The target was UPF0102 protein HY074_12455 from a Deltaproteobacteria bacterium, possibly a single domain of it: MEKKPDLKPGPSTRERGLAAELLVRRHLVAGGFAFIESNFYWKGGELDLIFLDQAGVLVFVEVRSAADDSAWLRYTVSGAKQRRLINTALRYRMIRDFARRLPYRFDMAWVEGTRVEHWKNVLMT

The starting binder was a nanobody: QVQLVESGGGLVQPGRSLRLSCAASGYTIGNDYSAWYRQAPGKQRELVASIIGAGYTYYADSVKGRFTISRDNGKNTVYLQMNSLKPEDTAVYYCNVPAGEYWGQGTQVTVSS

The predicted pose of the binder on its target:
Amino acid sequence: MEKKPDLKPGPSTRERGLAAELLVRRHLVAGGFAFIESNFYWKGGELDLIFLDQAGVLVFVEVRSAADDSAWLRYTVSGAKQRRLINTALRYRMIRDFARRLPYRFDMAWVEGTRVEHWKNVLMT
Amino acid sequence: QVQLVESGGGLVQPGRSLRLSCAASGYTIGNDYSAWYRQAPGKQRELVASIIGAGYTYYADSVKGRFTISRDNGKNTVYLQMNSLKPEDTAVYYCNVPAGEYWGQGTQVTVSS
Repeated sequence: MEKKPDLKPGPSTRERGLAAELLVRRHLVAGGFAFIESNFYWKGGELDLIFLDQAGVLVFVEVRSAADDSAWLRYTVSGAKQRRLINTALRYRMIRDFARRLPYRFDMAWVEGTRVEHWKNVLMT
Repeated sequence: QVQLVESGGGLVQPGRSLRLSCAASGYTIGNDYSAWYRQAPGKQRELVASIIGAGYTYYADSVKGRFTISRDNGKNTVYLQMNSLKPEDTAVYYCNVPAGEYWGQGTQVTVSS
């Protein structure tokens, strides 16, 4: 299945979000991460990007951008969001047989223009 | 523009071997998640094997020790070596790279005397 955003003038919030995810994906792959999957959904939770790092750790990456209305939360994740991320990641590991026994962590990627900042281990698991 | 082309299927006797290939064009596989799935008639598609990164592999219990997934990045190709084939391995085999995104058209493997 190909992912092609609608590229009309003045991209939507969804199109900007997909573009930011593509920038993060390219950035982390260039840095040695192996890409697995994007946009996994389970019962009100979402995992933006999923990678394996060079040490064999499953890495869930939350993507945020400067155009996001919650820019003041750049380096924080609310308690409710943390719970949803953790629960969704646990379900992911149960659904994806390859992931069941892997160590895992949560990272964050901040996108501003074409610049990507990557912050490791933003949640305690 | 992205194409995954599977090849190497066929009709073989039990106990024989086949090697499946999945050649990608328009997409560089690199170290991304790559997998082989199979679907027998009347059954759901199931994961057979996957490879991620430098060589992190997973195999379904039903094929462990008989099948080997590998990758040749110089040829942008993922392989499935299938040894000691059994009638239960009969299925259409599909290549998937990255997880859930691109799929090939499938190659038929039939194991029968």

The site comprised the target's strand residues A34, F35, I36, E37 and L52, helix residues R25, V29, D97 and F98, and loop residues F33, R96 and L102. In the starting design, binder Y33 (CDR1) and A99 (CDR3) formed backbone hydrogen bonds with target F35 and I36, respectively. Binder I52, Y56 and Y58 (CDR2) lay against the patch around target L52 and F98, while binder Y27 and E101 engaged target R25.

Residues are numbered sequentially along each chain, not by an antibody scheme, and all mutations were in the binder. Every structure and outcome here was computed, with predicted complexes scored at their interface, and nothing was measured.

## Candidate 1: N31->H

With N31->H in CDR1, the nanobody was predicted to bind more tightly than the starting design. Both asparagine and histidine only grazed target A34, so the contacts at this position did not explain the gain. This candidate became the running best.

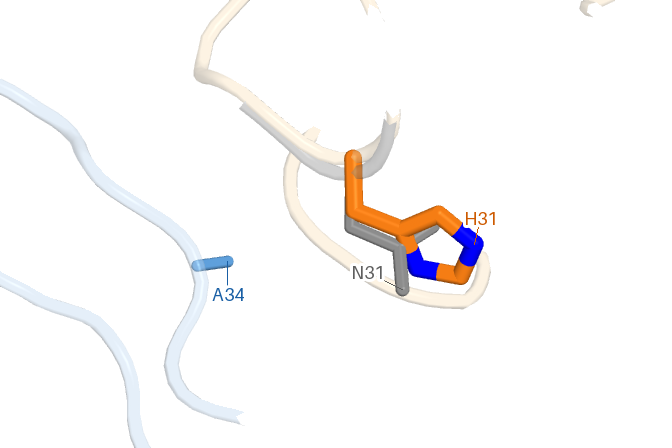
N31->H beside target A34, with the old side chain in gray, the new one in orange and target residues in blue. In every panel, a dashed line is a polar contact in that particular model; a bond that most other predictions lack is treated as absent in the text.

## Candidate 2: Y33->F/P98->R/A99->V

Predicted binding was far weaker for Y33->F/P98->R/A99->V than for the running best, and no reliable complex emerged. Binder Y33 had rested on target I36 and F98, P98 on F35, and A99 on I36 and E37. Losing the tyrosine hydroxyl or crowding F35 with a long, charged arginine could have been responsible, but the mutations were not separated.

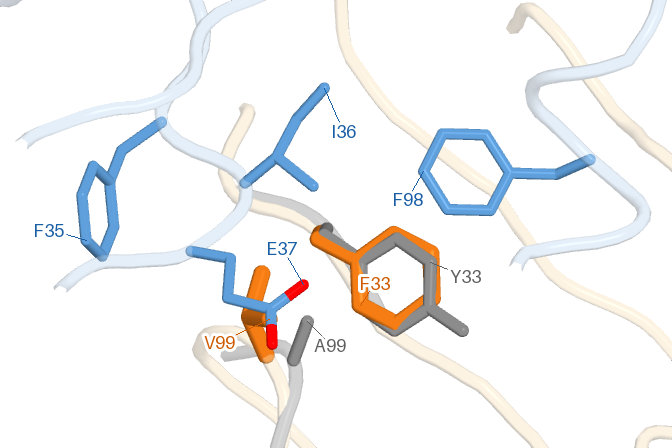
A99->V and Y33->F, overlaid on the earlier pose, near target F35, I36, E37 and F98.

## Candidate 3: D32->Y/Y58->D

D32->Y/Y58->D was far inferior by the score, with no dependable pose. In the running best, binder D32 formed a salt bridge with target R25 and lay against F35, while binder Y58 covered target D97 and F98. Tyrosine at 32 could not keep that charge pair, a plausible cost, although position 58 changed too.

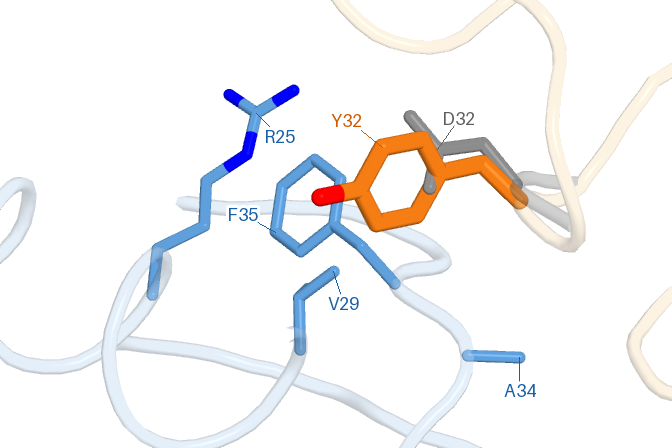
D32->Y, overlaid on the earlier pose, with target R25, V29, A34 and F35.

## Candidate 4: Y56->S

The CDR2 mutation Y56->S was predicted to bind much more weakly, and its placement was uncertain. The tyrosine had packed against target L52 and G56 and hydrogen-bonded to the backbone of that glycine. Serine was probably too small and polar to cover this surface.

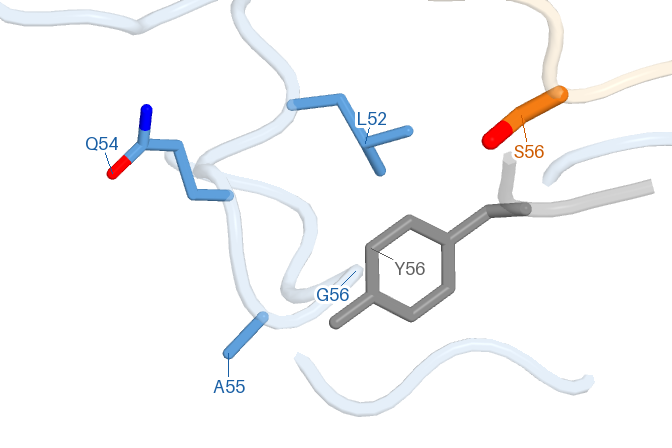
Y56->S with target L52, Q54, A55 and G56.

## Candidate 5: Y56->L/A99->V

Y56->L/A99->V gave stronger predicted binding and became the running best. Binder L56 gave up the tyrosine's contacts with target G56 and sat against target L52 and L102, a good chemical match among leucines. Binder V99 kept alanine's backbone hydrogen bond to target I36 and its packing on I36 and E37, with a slightly larger nonpolar group.

Elsewhere, binder D32 traded its salt bridge with target R25 for a hydrogen bond to the F35 backbone. Binder E101 now paired with R25, and binder Y58 hydrogen-bonded to target D97. The gain could not be assigned to either mutation alone.

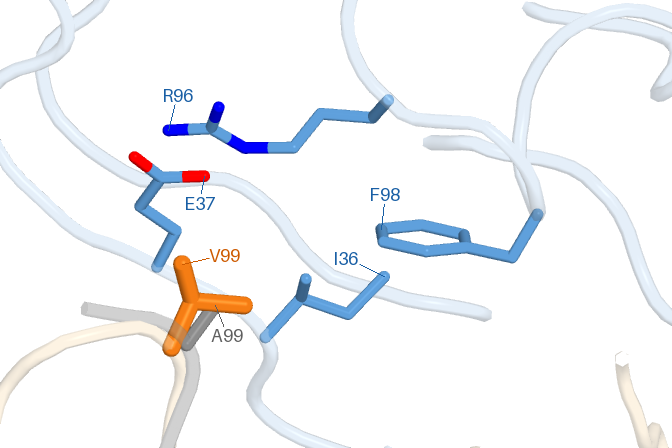
A99->V with target I36, E37, R96 and F98.

## Candidate 6: D32->W/Y33->F/G53->S

The triple mutant D32->W/Y33->F/G53->S was markedly inferior by the score and could not be docked with confidence. Binder D32 and Y33 had both hydrogen-bonded to the backbone of target F35, and binder G53 had lightly touched target A34 and L52. Added bulk at 32 or 53 may have pushed the binder off this strand.

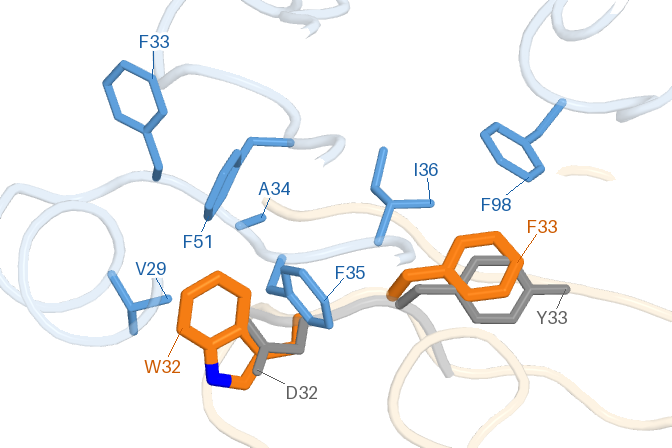
D32->W and Y33->F, overlaid on the earlier pose, near target A34, F35, I36 and F98.

## Candidate 7: D32->S/V99->F

For D32->S/V99->F, predicted binding was much weaker, and the model settled on no trustworthy arrangement. Serine may have been too short to replace aspartate's hydrogen bond to target F35. Phenylalanine may also have been too large for the space that valine occupied against target I36 and E37.

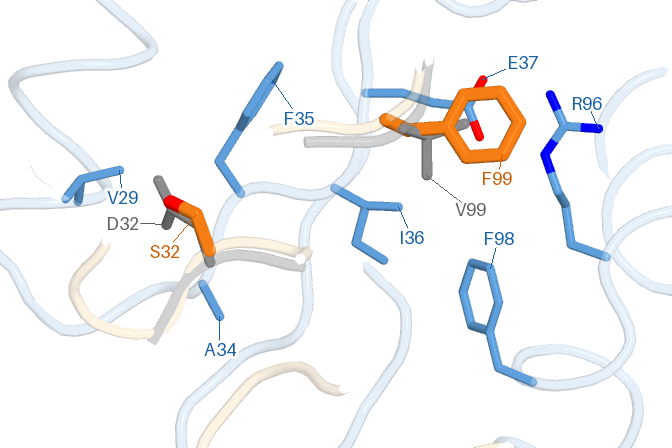
V99->F and D32->S with target A34, F35, I36 and E37.

## Candidate 8: Y58->D/V99->A/E101->D

Y58->D/V99->A/E101->D was predicted to bind far more weakly, with no credible pose. It removed the tyrosine that hydrogen-bonded to target D97, trimmed the side chain against target I36, and shortened the acid paired with target R25. Their separate costs were unresolved.

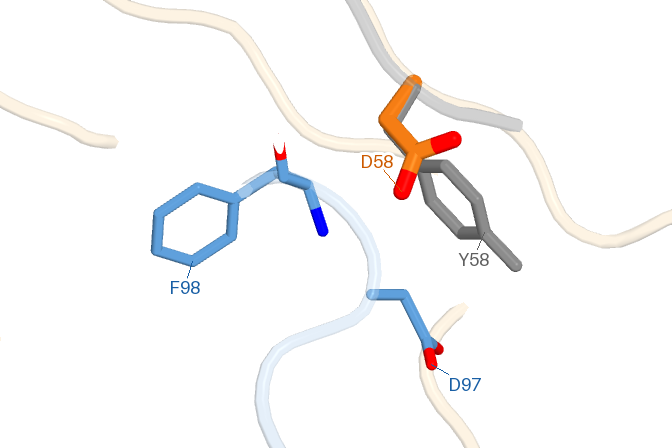
Y58->D, overlaid on the earlier pose, beside target D97 and F98.

## Candidate 9: Y33->F/I52->K

By the score, Y33->F/I52->K was greatly inferior, and the complex was poorly defined. Binder I52 had nestled among target I36, L52 and F98, sharing I36 and F98 with binder Y33. A lysine charge would be costly to bury there, though a contribution from the missing hydroxyl at 33 could not be excluded.

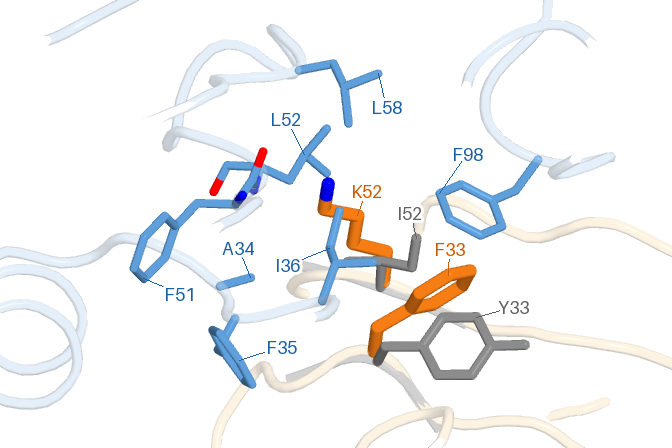
Y33->F and I52->K, overlaid on the earlier pose, near target I36, L52 and F98.

## Candidate 10: Y58->K/P98->W/V99->A

Predicted binding became far weaker with Y58->K/P98->W/V99->A, which yielded no reliable pose. Lysine might in principle have paired with target D97, the tyrosine's former partner. Any such benefit may have been outweighed by tryptophan crowding target F35, where the compact proline had sat, or by reduced packing on target I36.

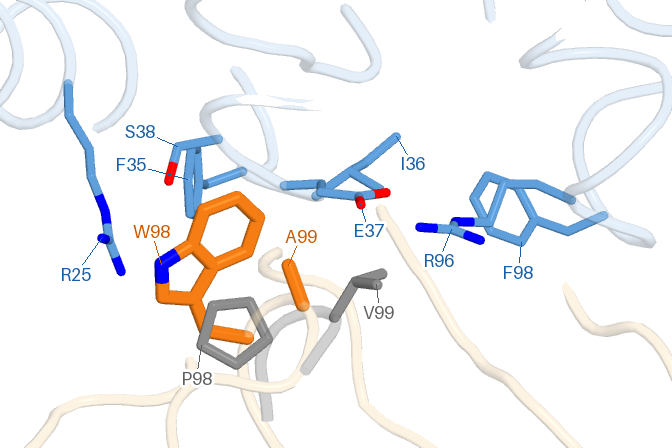
V99->A and P98->W, overlaid on the earlier pose, near target F35, I36 and E37.

## Candidate 11: T28->D/Y58->D/P98->A

T28->D/Y58->D/P98->A was superior by the score and became the running best. Binder position 28 made no persistent target contact before or after. Binder D58 touched target F98, but lost the hydrogen bond to D97 and placed a like charge near it, which would normally be unfavorable. Binder A98 packed on target F35 as proline had.

These contacts did not account for the gain, and no mutation was isolated. The result did show that Y58->D, also present in candidates 3 and 8, could be tolerated.

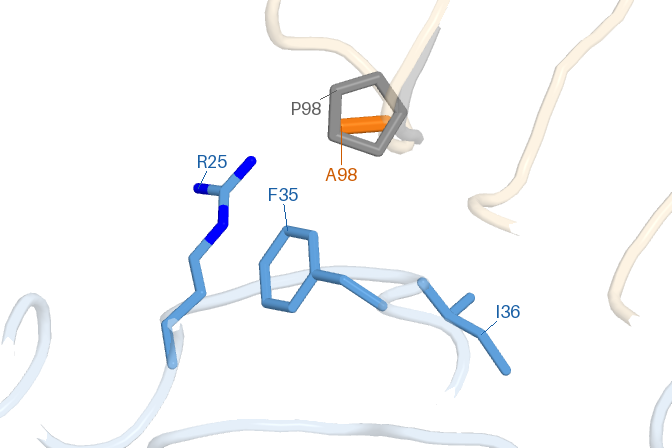
P98->A with target R25, F35 and I36.

## Candidate 12: Y27->K

Y27->K alone made predicted binding much weaker and left the pose uncertain. This CDR1 tyrosine had hydrogen-bonded to target R25. Lysine removed that partner and brought a positive charge toward the arginine, either of which could explain the loss.

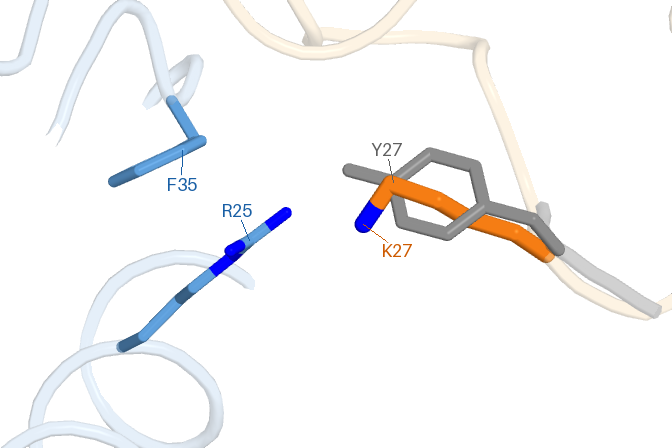
Y27->K, overlaid on the earlier pose, beside target R25 and F35.

## Candidate 13: H31->N/A98->N

The H31->N/A98->N candidate was predicted to bind far more weakly and had no convincing placement. Binder H31 had only brushed target A34, but its reversion undid the favorable mutation of candidate 1. Asparagine at 98 also set a polar amide against the ring of target F35, so both may have contributed.

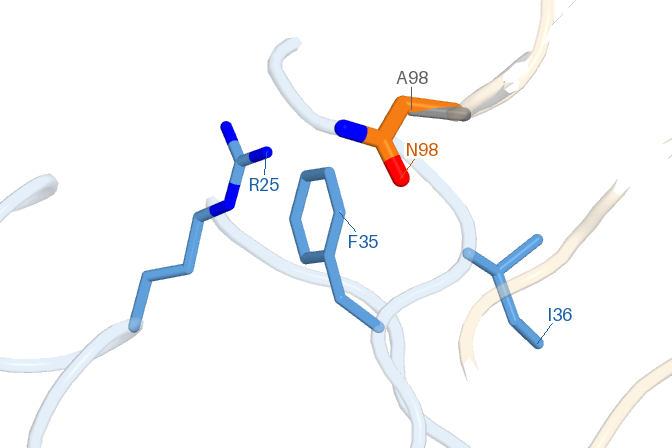
A98->N with target R25, F35 and I36.

## Candidate 14: D32->G/Y33->M/D58->L

D32->G/Y33->M/D58->L proved far inferior by the score, without a dependable complex. Leucine removed the like-charge pairing of binder D58 with target D97. However, glycine deleted the side chain that had met target F35, and methionine replaced the ring against target I36 and F98. These CDR1 losses plausibly outweighed any relief.

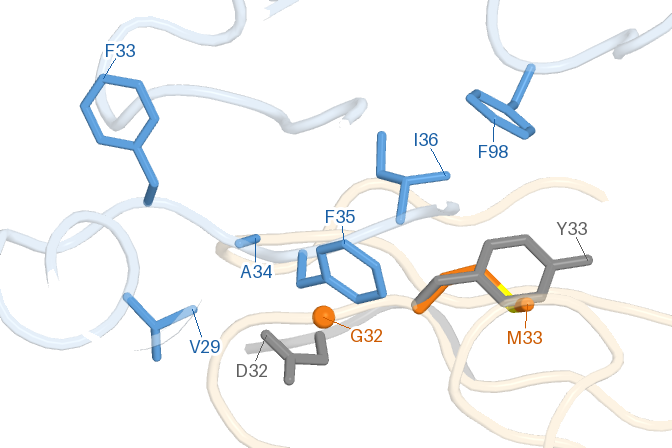
Y33->M and D32->G, overlaid on the earlier pose, near target A34, F35, I36 and F98.

## Candidate 15: E101->D

With E101->D in CDR3, predicted binding was weaker, although a pose was retained. Glutamate had formed a salt bridge with target R25, whereas aspartate only skimmed R25 and F35. Since the charge was unchanged, the loss of one methylene of reach was the likely cause.

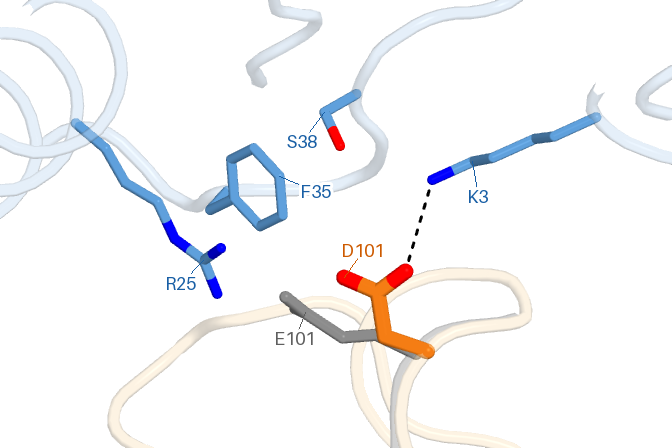
E101->D with target K3, R25, F35 and S38.

## Candidate 16: Y27->D/Y33->V

Y27->D/Y33->V was predicted to bind much more weakly, and no confident arrangement was found. Aspartate complemented target R25 in charge but may have fallen short of where the tyrosine had hydrogen-bonded to it. Valine at 33 offered far less surface to target I36 and F98.

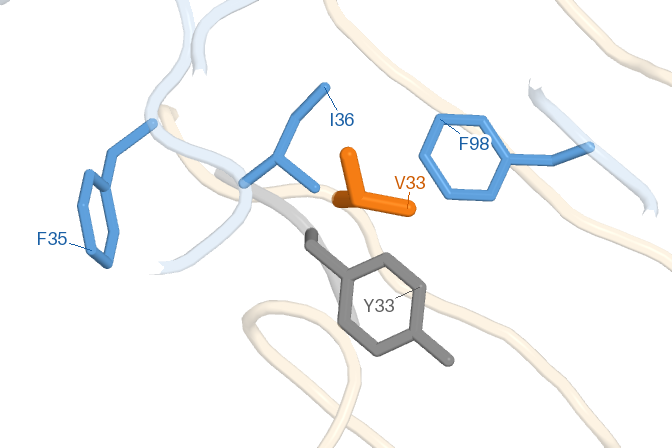
Y33->V with target F35, I36 and F98.

## Candidate 17: Y33->K

On its own, Y33->K was greatly inferior by the score and gave no reliable pose. Lysine could in principle have kept the backbone hydrogen bond to target F35. The loss therefore pointed to the side chain, where a flexible, charged group had replaced the ring lying on target I36 and F98.

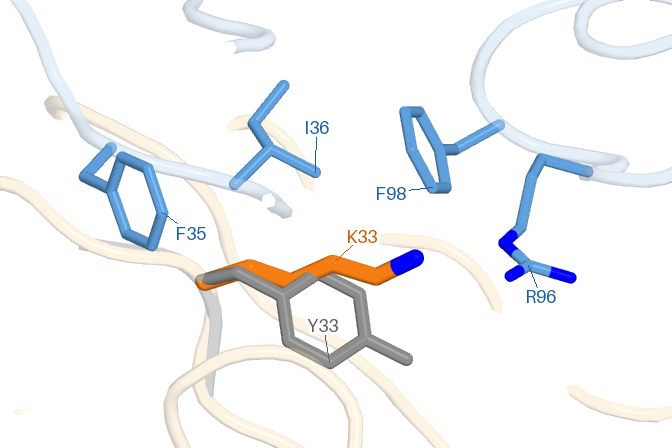
Y33->K, overlaid on the earlier pose, near target F35, I36, R96 and F98.

## Candidate 18: V99->L

Predicted binding was far weaker after V99->L, and the binder could not be placed reliably. Valine had packed on target I36 and E37 while its backbone bonded to I36. Leucine is also nonpolar but longer, which suggested a tight size limit, consistent with the poor result for phenylalanine in candidate 7.

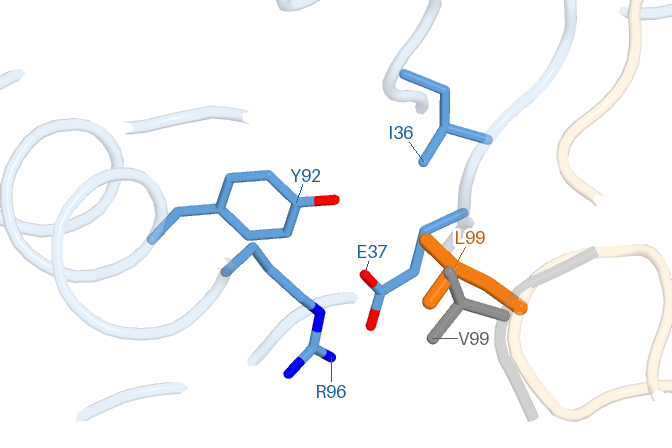
V99->L, overlaid on the earlier pose, near target I36, E37, Y92 and R96.

## Final design and target preferences

The best design overall was candidate 11, carrying T28->D/N31->H/Y56->L/Y58->D/P98->A/A99->V. It was predicted to bind far more tightly than the starting design, with a confidently modelled interface.

Its sequence was: QVQLVESGGGLVQPGRSLRLSCAASGYDIGHDYSAWYRQAPGKQRELVASIIGAGLTDYADSVKGRFTISRDNGKNTVYLQMNSLKPEDTAVYYCNVAVGEYWGQGTQVTVSS

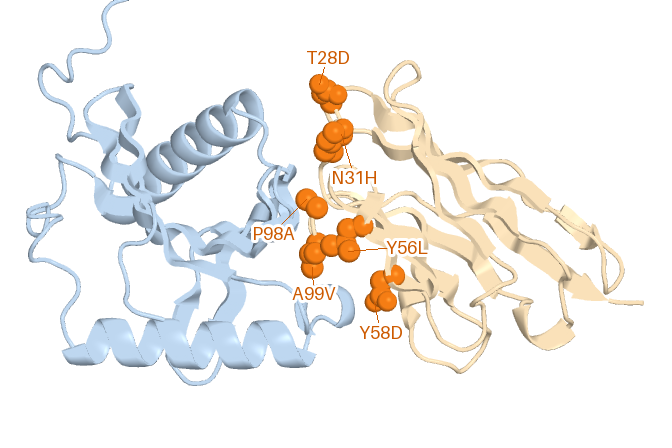
The final complex, with the target in pale blue, the binder in pale orange and side chains that differ from the start as orange spheres.

The predictions favored a binder that held the target strand at F35 and I36 through backbone hydrogen bonds from positions 33 and 99, supported by D32. They favored tyrosine at 33 and small side chains in CDR3, namely alanine or proline at 98 and valine or alanine at 99. The target's hydrophobic patch of I36, L52, F98 and L102 was best served by binder I52 and L56, and target R25 by binder Y27 and the full reach of E101. Histidine was preferred at 31 for unclear reasons, and position 58 accepted tyrosine or aspartate.

Single mutations argued against lysine at 27 or 33, serine at 56, aspartate at 101 and leucine at 99. With less certainty, because the evidence came from combined mutations, the predictions also disfavored replacing D32, placing a charge at 52, and using bulky or polar residues at 98.